Changing a nanobody's loops against a bacterial SH3 domain-containing protein

The target was an SH3 domain-containing protein from a Dehalococcoidia bacterium.

Target sequence: MAQPAARFSPGESVVVAGTDSCLNIRAEANIEGQILDCLADGTVVTVLEGPQAQGNLNWWLIAAPEVNGWAAELYLAKR

Starting nanobody, numbered sequentially along the chain: EVQLLESGGGLVQAGDSLRLSCAASGRTRSLLAMGWFRQAPGKEREFVAAILIFLSRTYYADSVKGRFTISRDNAKNTVYLQMNSLKPEDTAIYYCAALGNPDGLGSTDSEDYNYWGQGTQVTVSS

The predicted pose of the binder on its target:
């Protein structure tokens, strides 16, 4: 049985892309998690951990200069 | 900049319990972990316990496993150290510490922690 390949690796730099406005950074890996910040397209972040599957989405713990938190994979792209 | 403020220290007898608190303020959204170190007279500062803010993982020094519990209030930037079955050997100044550098995530080495409280004295008499 093949396991799904993780899209990103810990320590990897990735970029916010394809949002309508900004990517919510949340305290928890789900759509009900408290929004801590919202990062514009083009923002580079560092992947810390993941993926965590919740609500038919993959979530990644990311680090940015002013905020850390969980972000949806859908709006993260390889640089 | 992050400030850490410990409270809850004191003098207790062997076998007693004590709960320490550490409140973080300032740029707390940059924090990845919070924890406790302690320093007894004539000894080097040693790791006690830590909690990873976003991953719900806890770490303990072997000397305190089963007796101490670290926890965090998700709504507050506050961590707690519940210390049960205290021994005279637990006598020390207890320091709250916080980590904001991703490179140190998961570390028990005091040099990897970026922010430190003033310390609170815990004294356990026989």
């Amino acid at each position: 049985m093949a396991q799904p390949a993780a899209r990103f690796s810990p320590g990897e730099s990735v970029v916010v892309a394809g949002t309508d406005s900004c990517l919510n950074i949340r305290a928890e890996a789900n759509i009900e998690g408290q929004i801590l910040d919202c990062l514009a397209d083009g923002t580079v972040v560092t992947v810390l951990e993941g993926p965590q599957a919740q609500g038919n989405l993959n979530w990644w713990l990311i680090a940015a200069p002013e905020v850390n938190g969980w972000a949806a994979e859908l709006y993260l792209a390889k640089r | 900049e992050v400030q850490l403020l410990e409270s809850g220290g004191g003098l207790v007898q062997a076998g007693d319990s004590l709960r320490l608190s550490c409140a973080a303020s300032g740029r707390t959204r940059s924090l990845l972990a919070m924890g406790w170190f302690r320093q007894a007279p004539g000894k080097e500062r040693e790791f006690v316990a830590a909690i990873l803010i976003f991953l719900s993982r806890t770490y303990y020094a072997d000397s305190v496993k089963g007796r101490f519990t670290i926890s965090r209030d998700n709504a507050k930037n506050t961590v707690y150290l519940q210390m049960n079955s205290l021994k005279p050997e637990d006598t020390a100044i207890y320091y709250c510490a916080a980590l904001g550098n991703p490179d140190g995530l998961g570390s028990t080495d005091s040099e990897d922690y970026n922010y430190w409280g003033q310390g609170t004295q815990v004294t356990v008499s026989s």

Every structure and every effect on binding described here came from computation, not from an experiment.

The first mutant changed the binder's Ser30 to Arg in the CDR1 loop and Leu105 to Tyr in CDR3. Neither old residue had contacts to report, because the starting design could not be placed reliably on the target. With both changes applied, binding was predicted to strengthen. Arg30 made a backbone hydrogen bond to target Asn68, while Tyr105 lay against target Leu48, Glu49 and Leu61 and hydrogen-bonded to Glu49. Tyrosine's ring and hydroxyl plausibly suited this partly greasy, partly charged patch, though neither change could be credited alone. This became the working design.

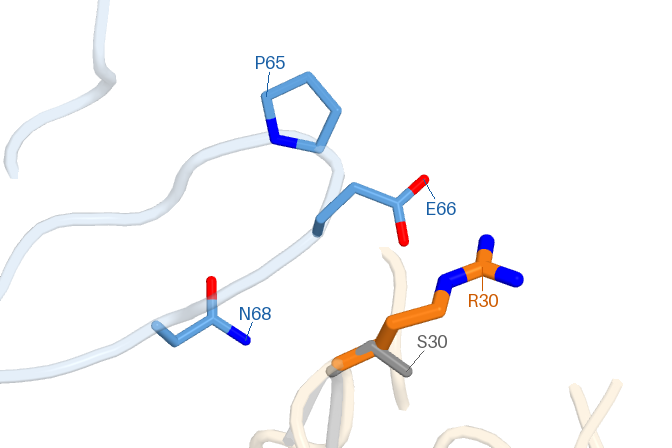
Ser30 to Arg near target Pro65, Glu66 and Asn68, with the old side chain gray, the new one orange and target residues blue. Throughout, dashed lines are the polar contacts of just the one model drawn; the description keeps to bonds found in a majority of the models.

Next came Phe54 to Val in CDR2 and Pro102 to Asn in CDR3. Phe54 had touched target Ala27, Leu36, Leu61, Asn68 and Gly69, with a backbone hydrogen bond to Trp70, and Pro102 had rested on target Ala63. The predicted result was a large setback. No reliable pose remained, perhaps because both changes took nonpolar surface out of the interface.

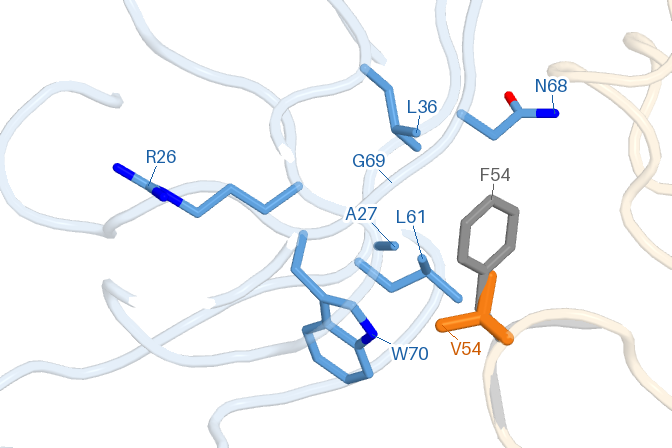
Phe54 to Val, overlaid on the earlier pose, among target Ala27, Leu36, Leu61 and Trp70.

Another mutant paired Leu32 to Asn in CDR1 with Tyr105 to Phe. Leu32 had contacted target Leu48 and Asn68, sharing Leu48 with the binder's Tyr105. In silico, affinity fell sharply. The binder no longer settled convincingly on the target, possibly because a hydrophobic contact turned polar just as the tyrosine hydroxyl disappeared.

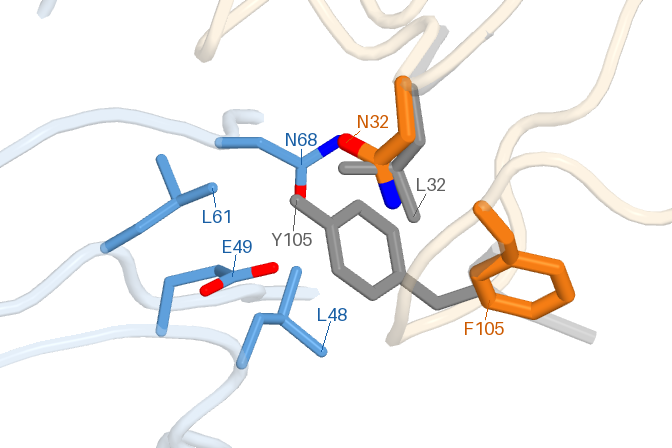
Leu32 to Asn and Tyr105 to Phe, overlaid on the earlier pose, with target Leu48, Glu49, Leu61 and Asn68.

Phe54 to Asn, made alone, replaced the ring lying against target Ala27, Leu36 and Leu61. The prediction was much weaker binding than the working design's. The pose became uncertain, suggesting that a small polar amide could not stand in for a broad hydrophobic ring.

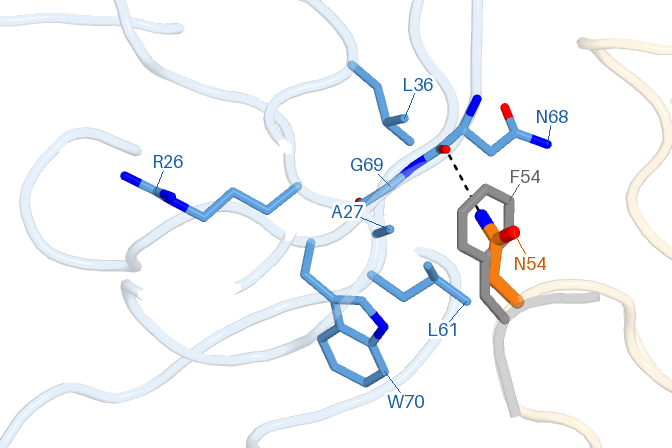
Phe54 to Asn among target Ala27, Leu36, Leu61 and Trp70.

Then there was Phe54 to Leu with Tyr105 to Val, replacing both aromatic residues that touched target Leu61. The pair hurt modelled binding badly. No trustworthy pose emerged. Both replacements were hydrophobic, so greasiness alone was apparently insufficient at one or both sites.

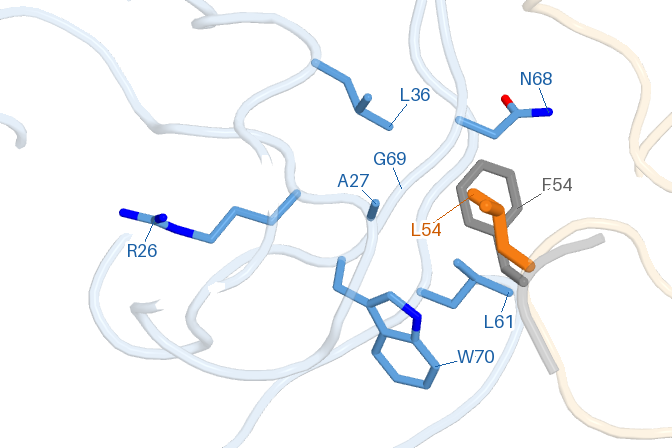
Phe54 to Leu among target Ala27, Leu36, Leu61 and Trp70.

Leu55 to Val shortened a CDR2 side chain that had leaned on target Glu49 and Trp70. Predicted affinity increased over the working design. Val55 stayed against Trp70 but no longer touched Glu49 in this model. A compact side chain may have fitted the tryptophan with less crowding of the charged glutamate. The change was kept.

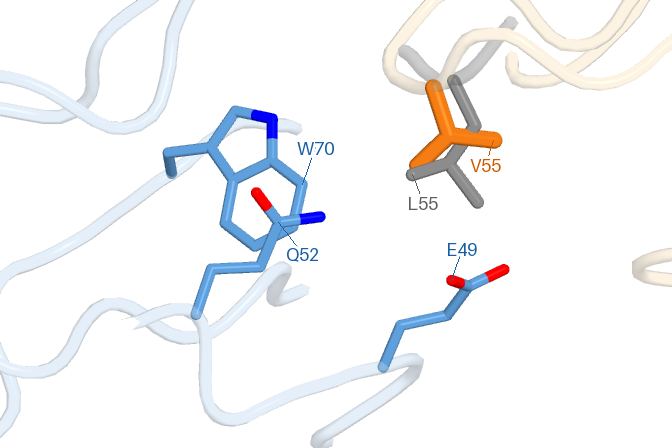
Leu55 to Val beside target Glu49, Gln52 and Trp70.

Arg29 to Tyr in CDR1 came with Arg57 to His in CDR2. Arg29 had touched target Val67 and hydrogen-bonded to the backbones of Leu36 and Asn68, while Arg57 had formed a salt bridge with target Glu49. With these changes, binding was expected to weaken. Tyr29 only grazed target Glu66 and Asn68, His57 found no lasting partner, and the binder's Tyr105 slipped off target Leu61. Histidine, shorter and mostly uncharged, was probably a poor substitute in the salt bridge, though either change could have contributed.

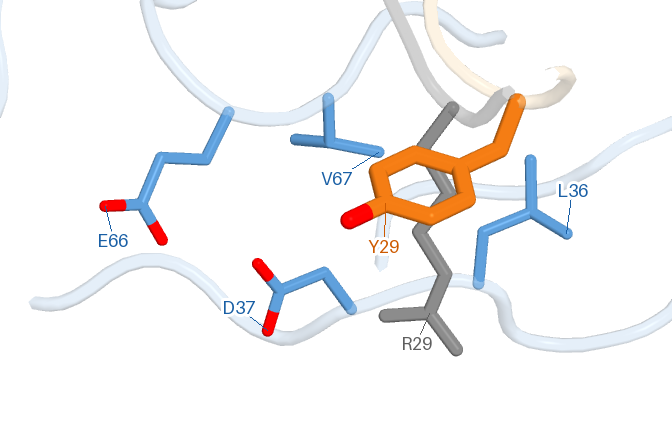
Arg29 to Tyr near target Leu36, Asp37, Glu66 and Val67.

Arg57 to Asn changed only the arginine paired with target Glu49. The computed verdict was a setback. Asn57 made no consistent contact, which suggested that arginine's reach and positive charge were useful here.

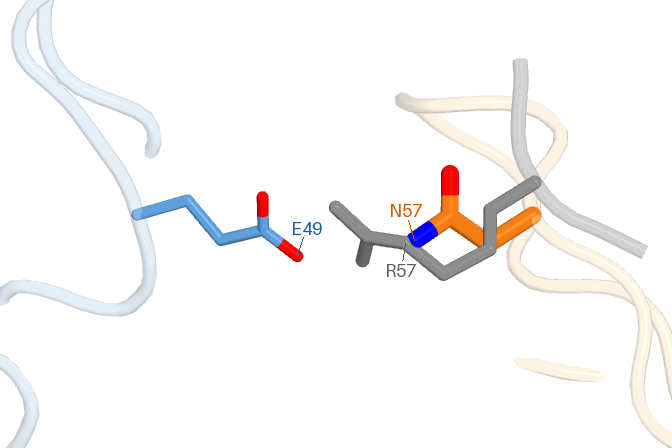
Arg57 to Asn with target Glu49.

The next mutant combined Arg27 to Tyr in CDR1 with Leu52 to Tyr in CDR2. Arg27 had no stable target contact at this stage, and Leu52 only brushed target Glu49. In silico, the pair lowered affinity greatly. The binder could no longer be placed with confidence, a result the sparse original contacts did not explain.

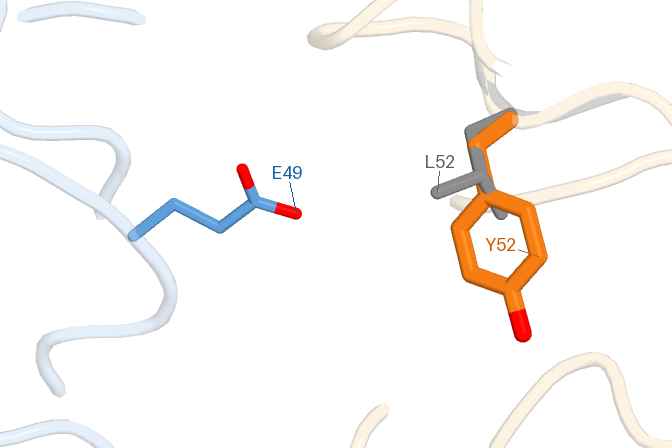
Leu52 to Tyr, overlaid on the earlier pose, with target Glu49.

Arg29 to Asn and Tyr105 to Asn altered separate loops. The arginine had met target Leu36, Val67 and Asn68, and the tyrosine had covered target Leu48, Glu49 and Leu61. Binding was predicted to be far weaker than in the working design. No dependable pose was found, and the short polar replacements probably covered these largely hydrophobic patches poorly.

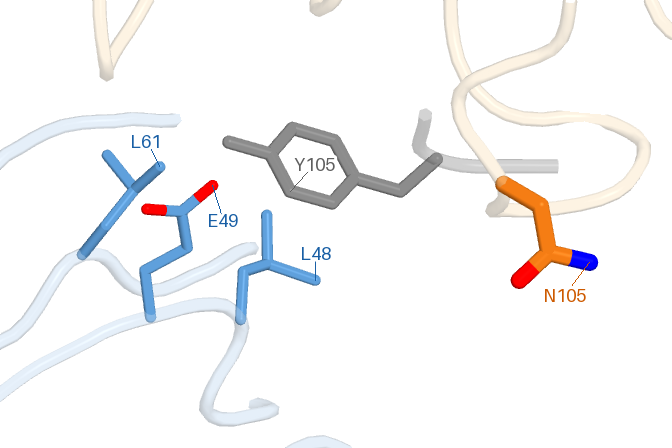
Tyr105 to Asn, overlaid on the earlier pose, with target Leu48, Glu49 and Leu61.

Then came Arg57 to Tyr with Tyr105 to Arg, which swapped the side chains that formed a salt bridge and a hydrogen bond with target Glu49. The swap severely hurt predicted binding. It left the pose unresolved, suggesting that the charge and the ring were useful only in particular places.

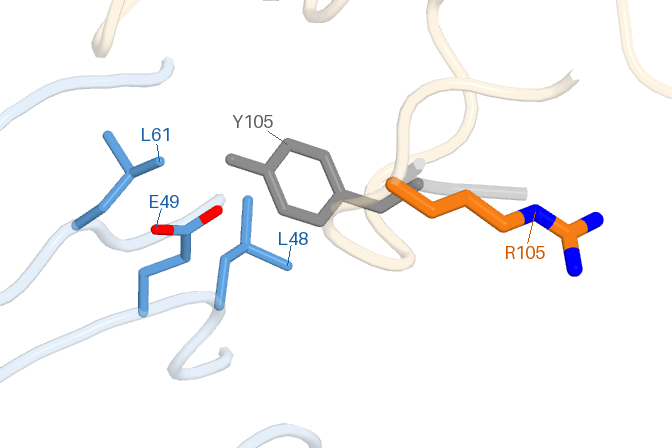
Tyr105 to Arg, overlaid on the earlier pose, with target Leu48, Glu49 and Leu61.

Leu31 to Ser replaced a CDR1 residue in only glancing contact with target Asn68. Computed affinity dropped far below the working design's. No reliable pose survived. So faint a contact could not account for this, although a bulky hydrophobic residue may have supported the loop's shape.

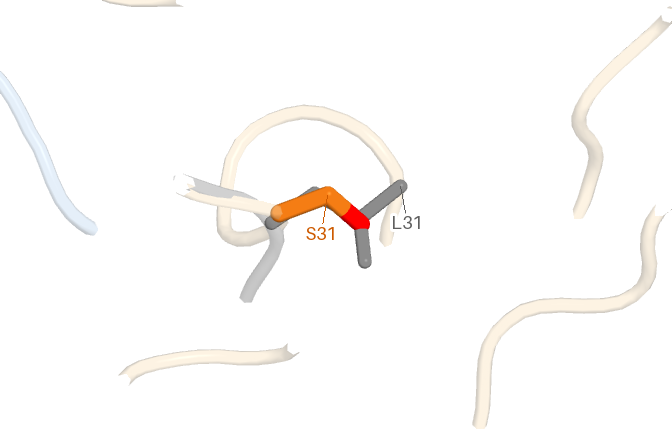
Leu31 to Ser, overlaid on the earlier pose, with no target residue close enough to draw.

Arg29 to Leu was paired with Leu31 to Ile. Arg29 had touched target Val67 and bonded to the backbones of Leu36 and Asn68, while Leu31 had skimmed Asn68. With both applied, binding was predicted to strengthen. Leu29 gave up the hydrogen bond to target Leu36 but nestled against it and Val67, keeping the backbone pairing with Asn68 and adding further backbone hydrogen bonding to that residue. Ile31 still hardly touched the target. Leucine's fit against hydrophobic neighbors was a plausible cause, though the changes were not tested separately. Both entered the working design.

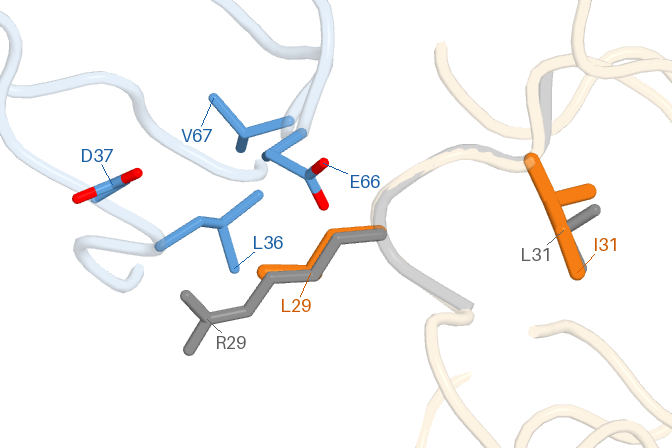
Arg29 to Leu and Leu31 to Ile with target Leu36, Asp37, Glu66 and Val67.

Ser56 to Pro changed a CDR2 residue with no persistent target contact. The predicted result was an improvement. Pro56 had no steady partner either, so contacts did not explain the gain. Proline restricts the backbone and may have steadied the loop carrying the binder's Phe54, Val55 and Arg57. It was carried forward.

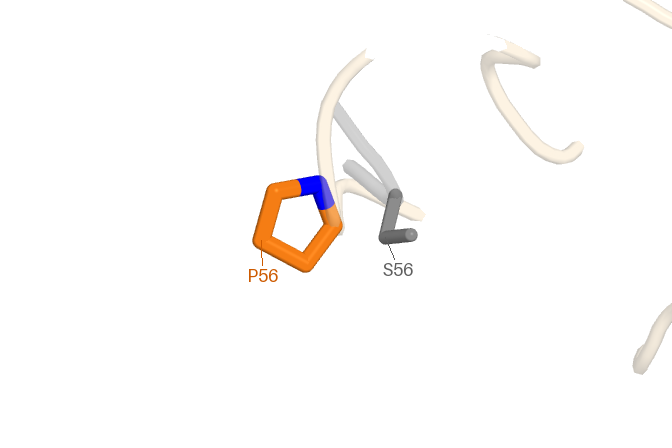
Ser56 to Pro, with no target residue close enough to draw.

Arg30 to His came with Arg57 to Tyr. Arg30 had rested on target Glu66 and made a backbone hydrogen bond to Asn68, while Arg57 had paired with target Glu49. In silico, affinity fell steeply. His30 kept the backbone bond but lost Glu66, and Tyr57 scarcely reached Glu49. The binder's Phe54 also lost target Ala27, and its Tyr105 lost target Leu61. Removing positive charge beside the glutamates may have loosened the wider interface.

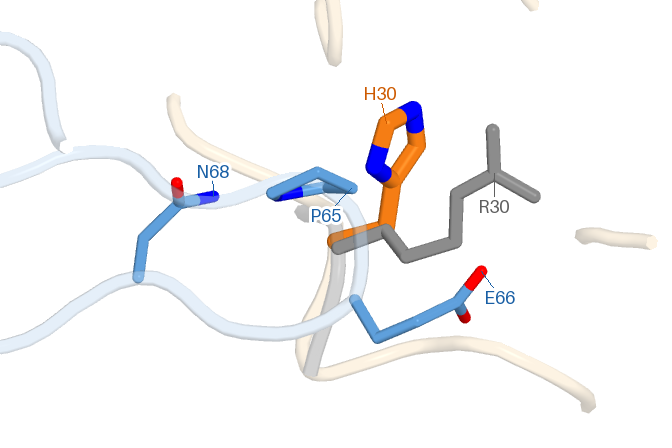
Arg30 to His near target Pro65, Glu66 and Asn68.

Phe54 to Ile replaced the residue that now contacted target Ala27, Leu36, Leu61, Asn68, Gly69 and Trp70. The prediction was much weaker binding than the working design's. Ile54 reached only Leu61, Asn68 and Trp70, without the backbone hydrogen bond. Elsewhere, binder Leu29, Leu32 and Tyr105 lost target Leu36, Leu48 and Leu61 respectively, although binder Pro102 gained target Thr46. The smaller, branched side chain apparently failed to fill the ring's space and shifted how the binder sat.

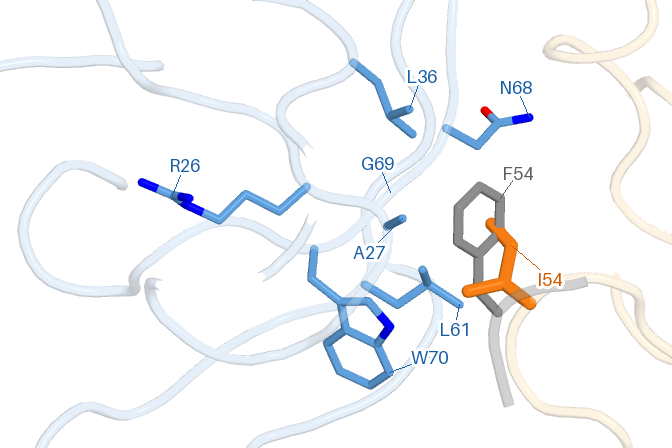
Phe54 to Ile among target Ala27, Leu36, Leu61 and Trp70.

Then there was Phe54 to Tyr, which added a hydroxyl to the ring beside target Ala27, Leu36 and Leu61. It hurt modelled binding. Tyr54 retained target Leu61, Asn68, Gly69 and the backbone bond to Trp70, and gained a hydrogen bond to Asn68's backbone, but stopped packing against Ala27, Leu36 and Trp70. The new polar bond seemingly did not repay the lost hydrophobic contact.

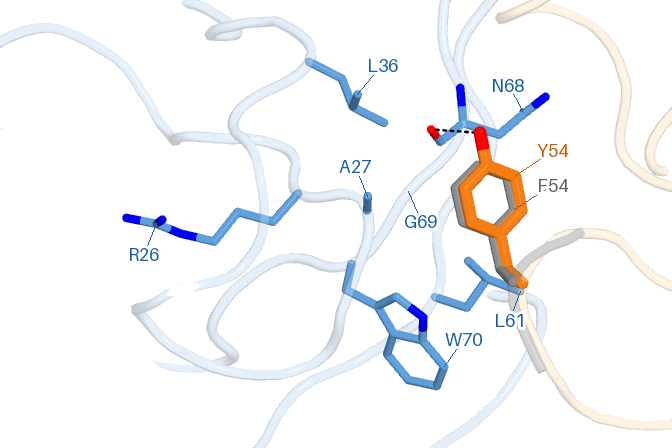
Phe54 to Tyr among target Ala27, Leu36, Leu61, Asn68 and Trp70.

Tyr105 to Phe removed the hydroxyl from the residue that lay on target Leu48, Glu49 and Leu61 and hydrogen-bonded to Glu49. Predicted affinity decreased relative to the working design. Phe105 held on to the leucines but lost Glu49 entirely, pointing to the hydroxyl's bond as a useful part of this contact.

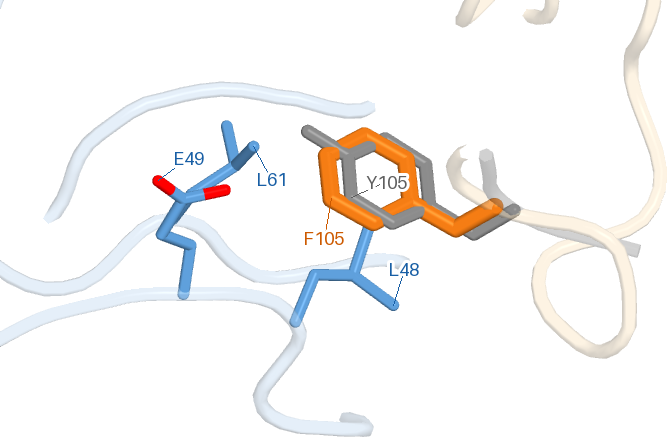
Tyr105 to Phe with target Leu48, Glu49 and Leu61.

The best design overall carried Arg29 to Leu, Ser30 to Arg, Leu31 to Ile, Leu55 to Val, Ser56 to Pro and Leu105 to Tyr. It was predicted to bind far better than the start, with a confidently modelled interface.

Final sequence: EVQLLESGGGLVQAGDSLRLSCAASGRTLRILAMGWFRQAPGKEREFVAAILIFVPRTYYADSVKGRFTISRDNAKNTVYLQMNSLKPEDTAIYYCAALGNPDGYGSTDSEDYNYWGQGTQVTVSS

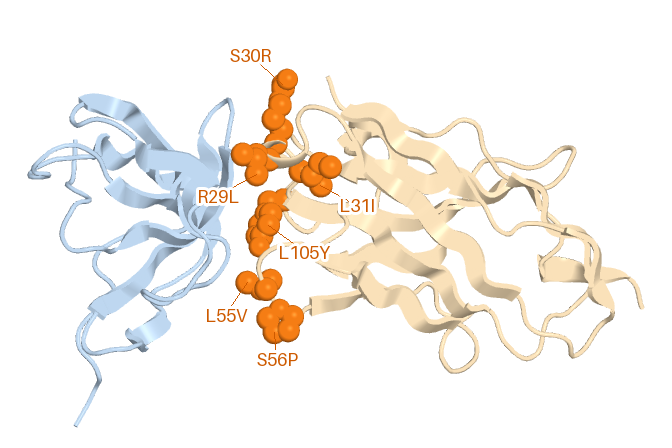
The whole final complex, with the target pale blue, the binder pale orange and side chains that differ from the start as orange spheres.

For this target, the predictions favored a binder anchored by aromatic residues at positions 54 and 105. Position 54 called for phenylalanine against target Ala27, Leu36, Leu61 and Trp70, with tyrosine faring worse and isoleucine or asparagine far worse. Position 105 called for tyrosine, whose ring covered target Leu48 and Leu61 while its hydroxyl reached Glu49.

Around those anchors, the favored design placed nonpolar side chains on nonpolar surfaces: Leu29 on target Leu36 and Val67, Leu32 on target Leu48, a compact Val55 on target Trp70, and Pro102 on target Ala63. Its CDR1 backbone hydrogen-bonded to target Asn68. Positive charge met the acidic residues, with Arg57 at target Glu49 and, on less direct evidence, Arg27 and Arg30 at target Glu66.

The predictions also favored proline at binder position 56 and a bulky hydrophobic residue at 31, although these had little or no target contact. They argued against shrinking the aromatic anchors, putting small polar residues in place of hydrophobic ones, and giving up the salt bridge at position 57.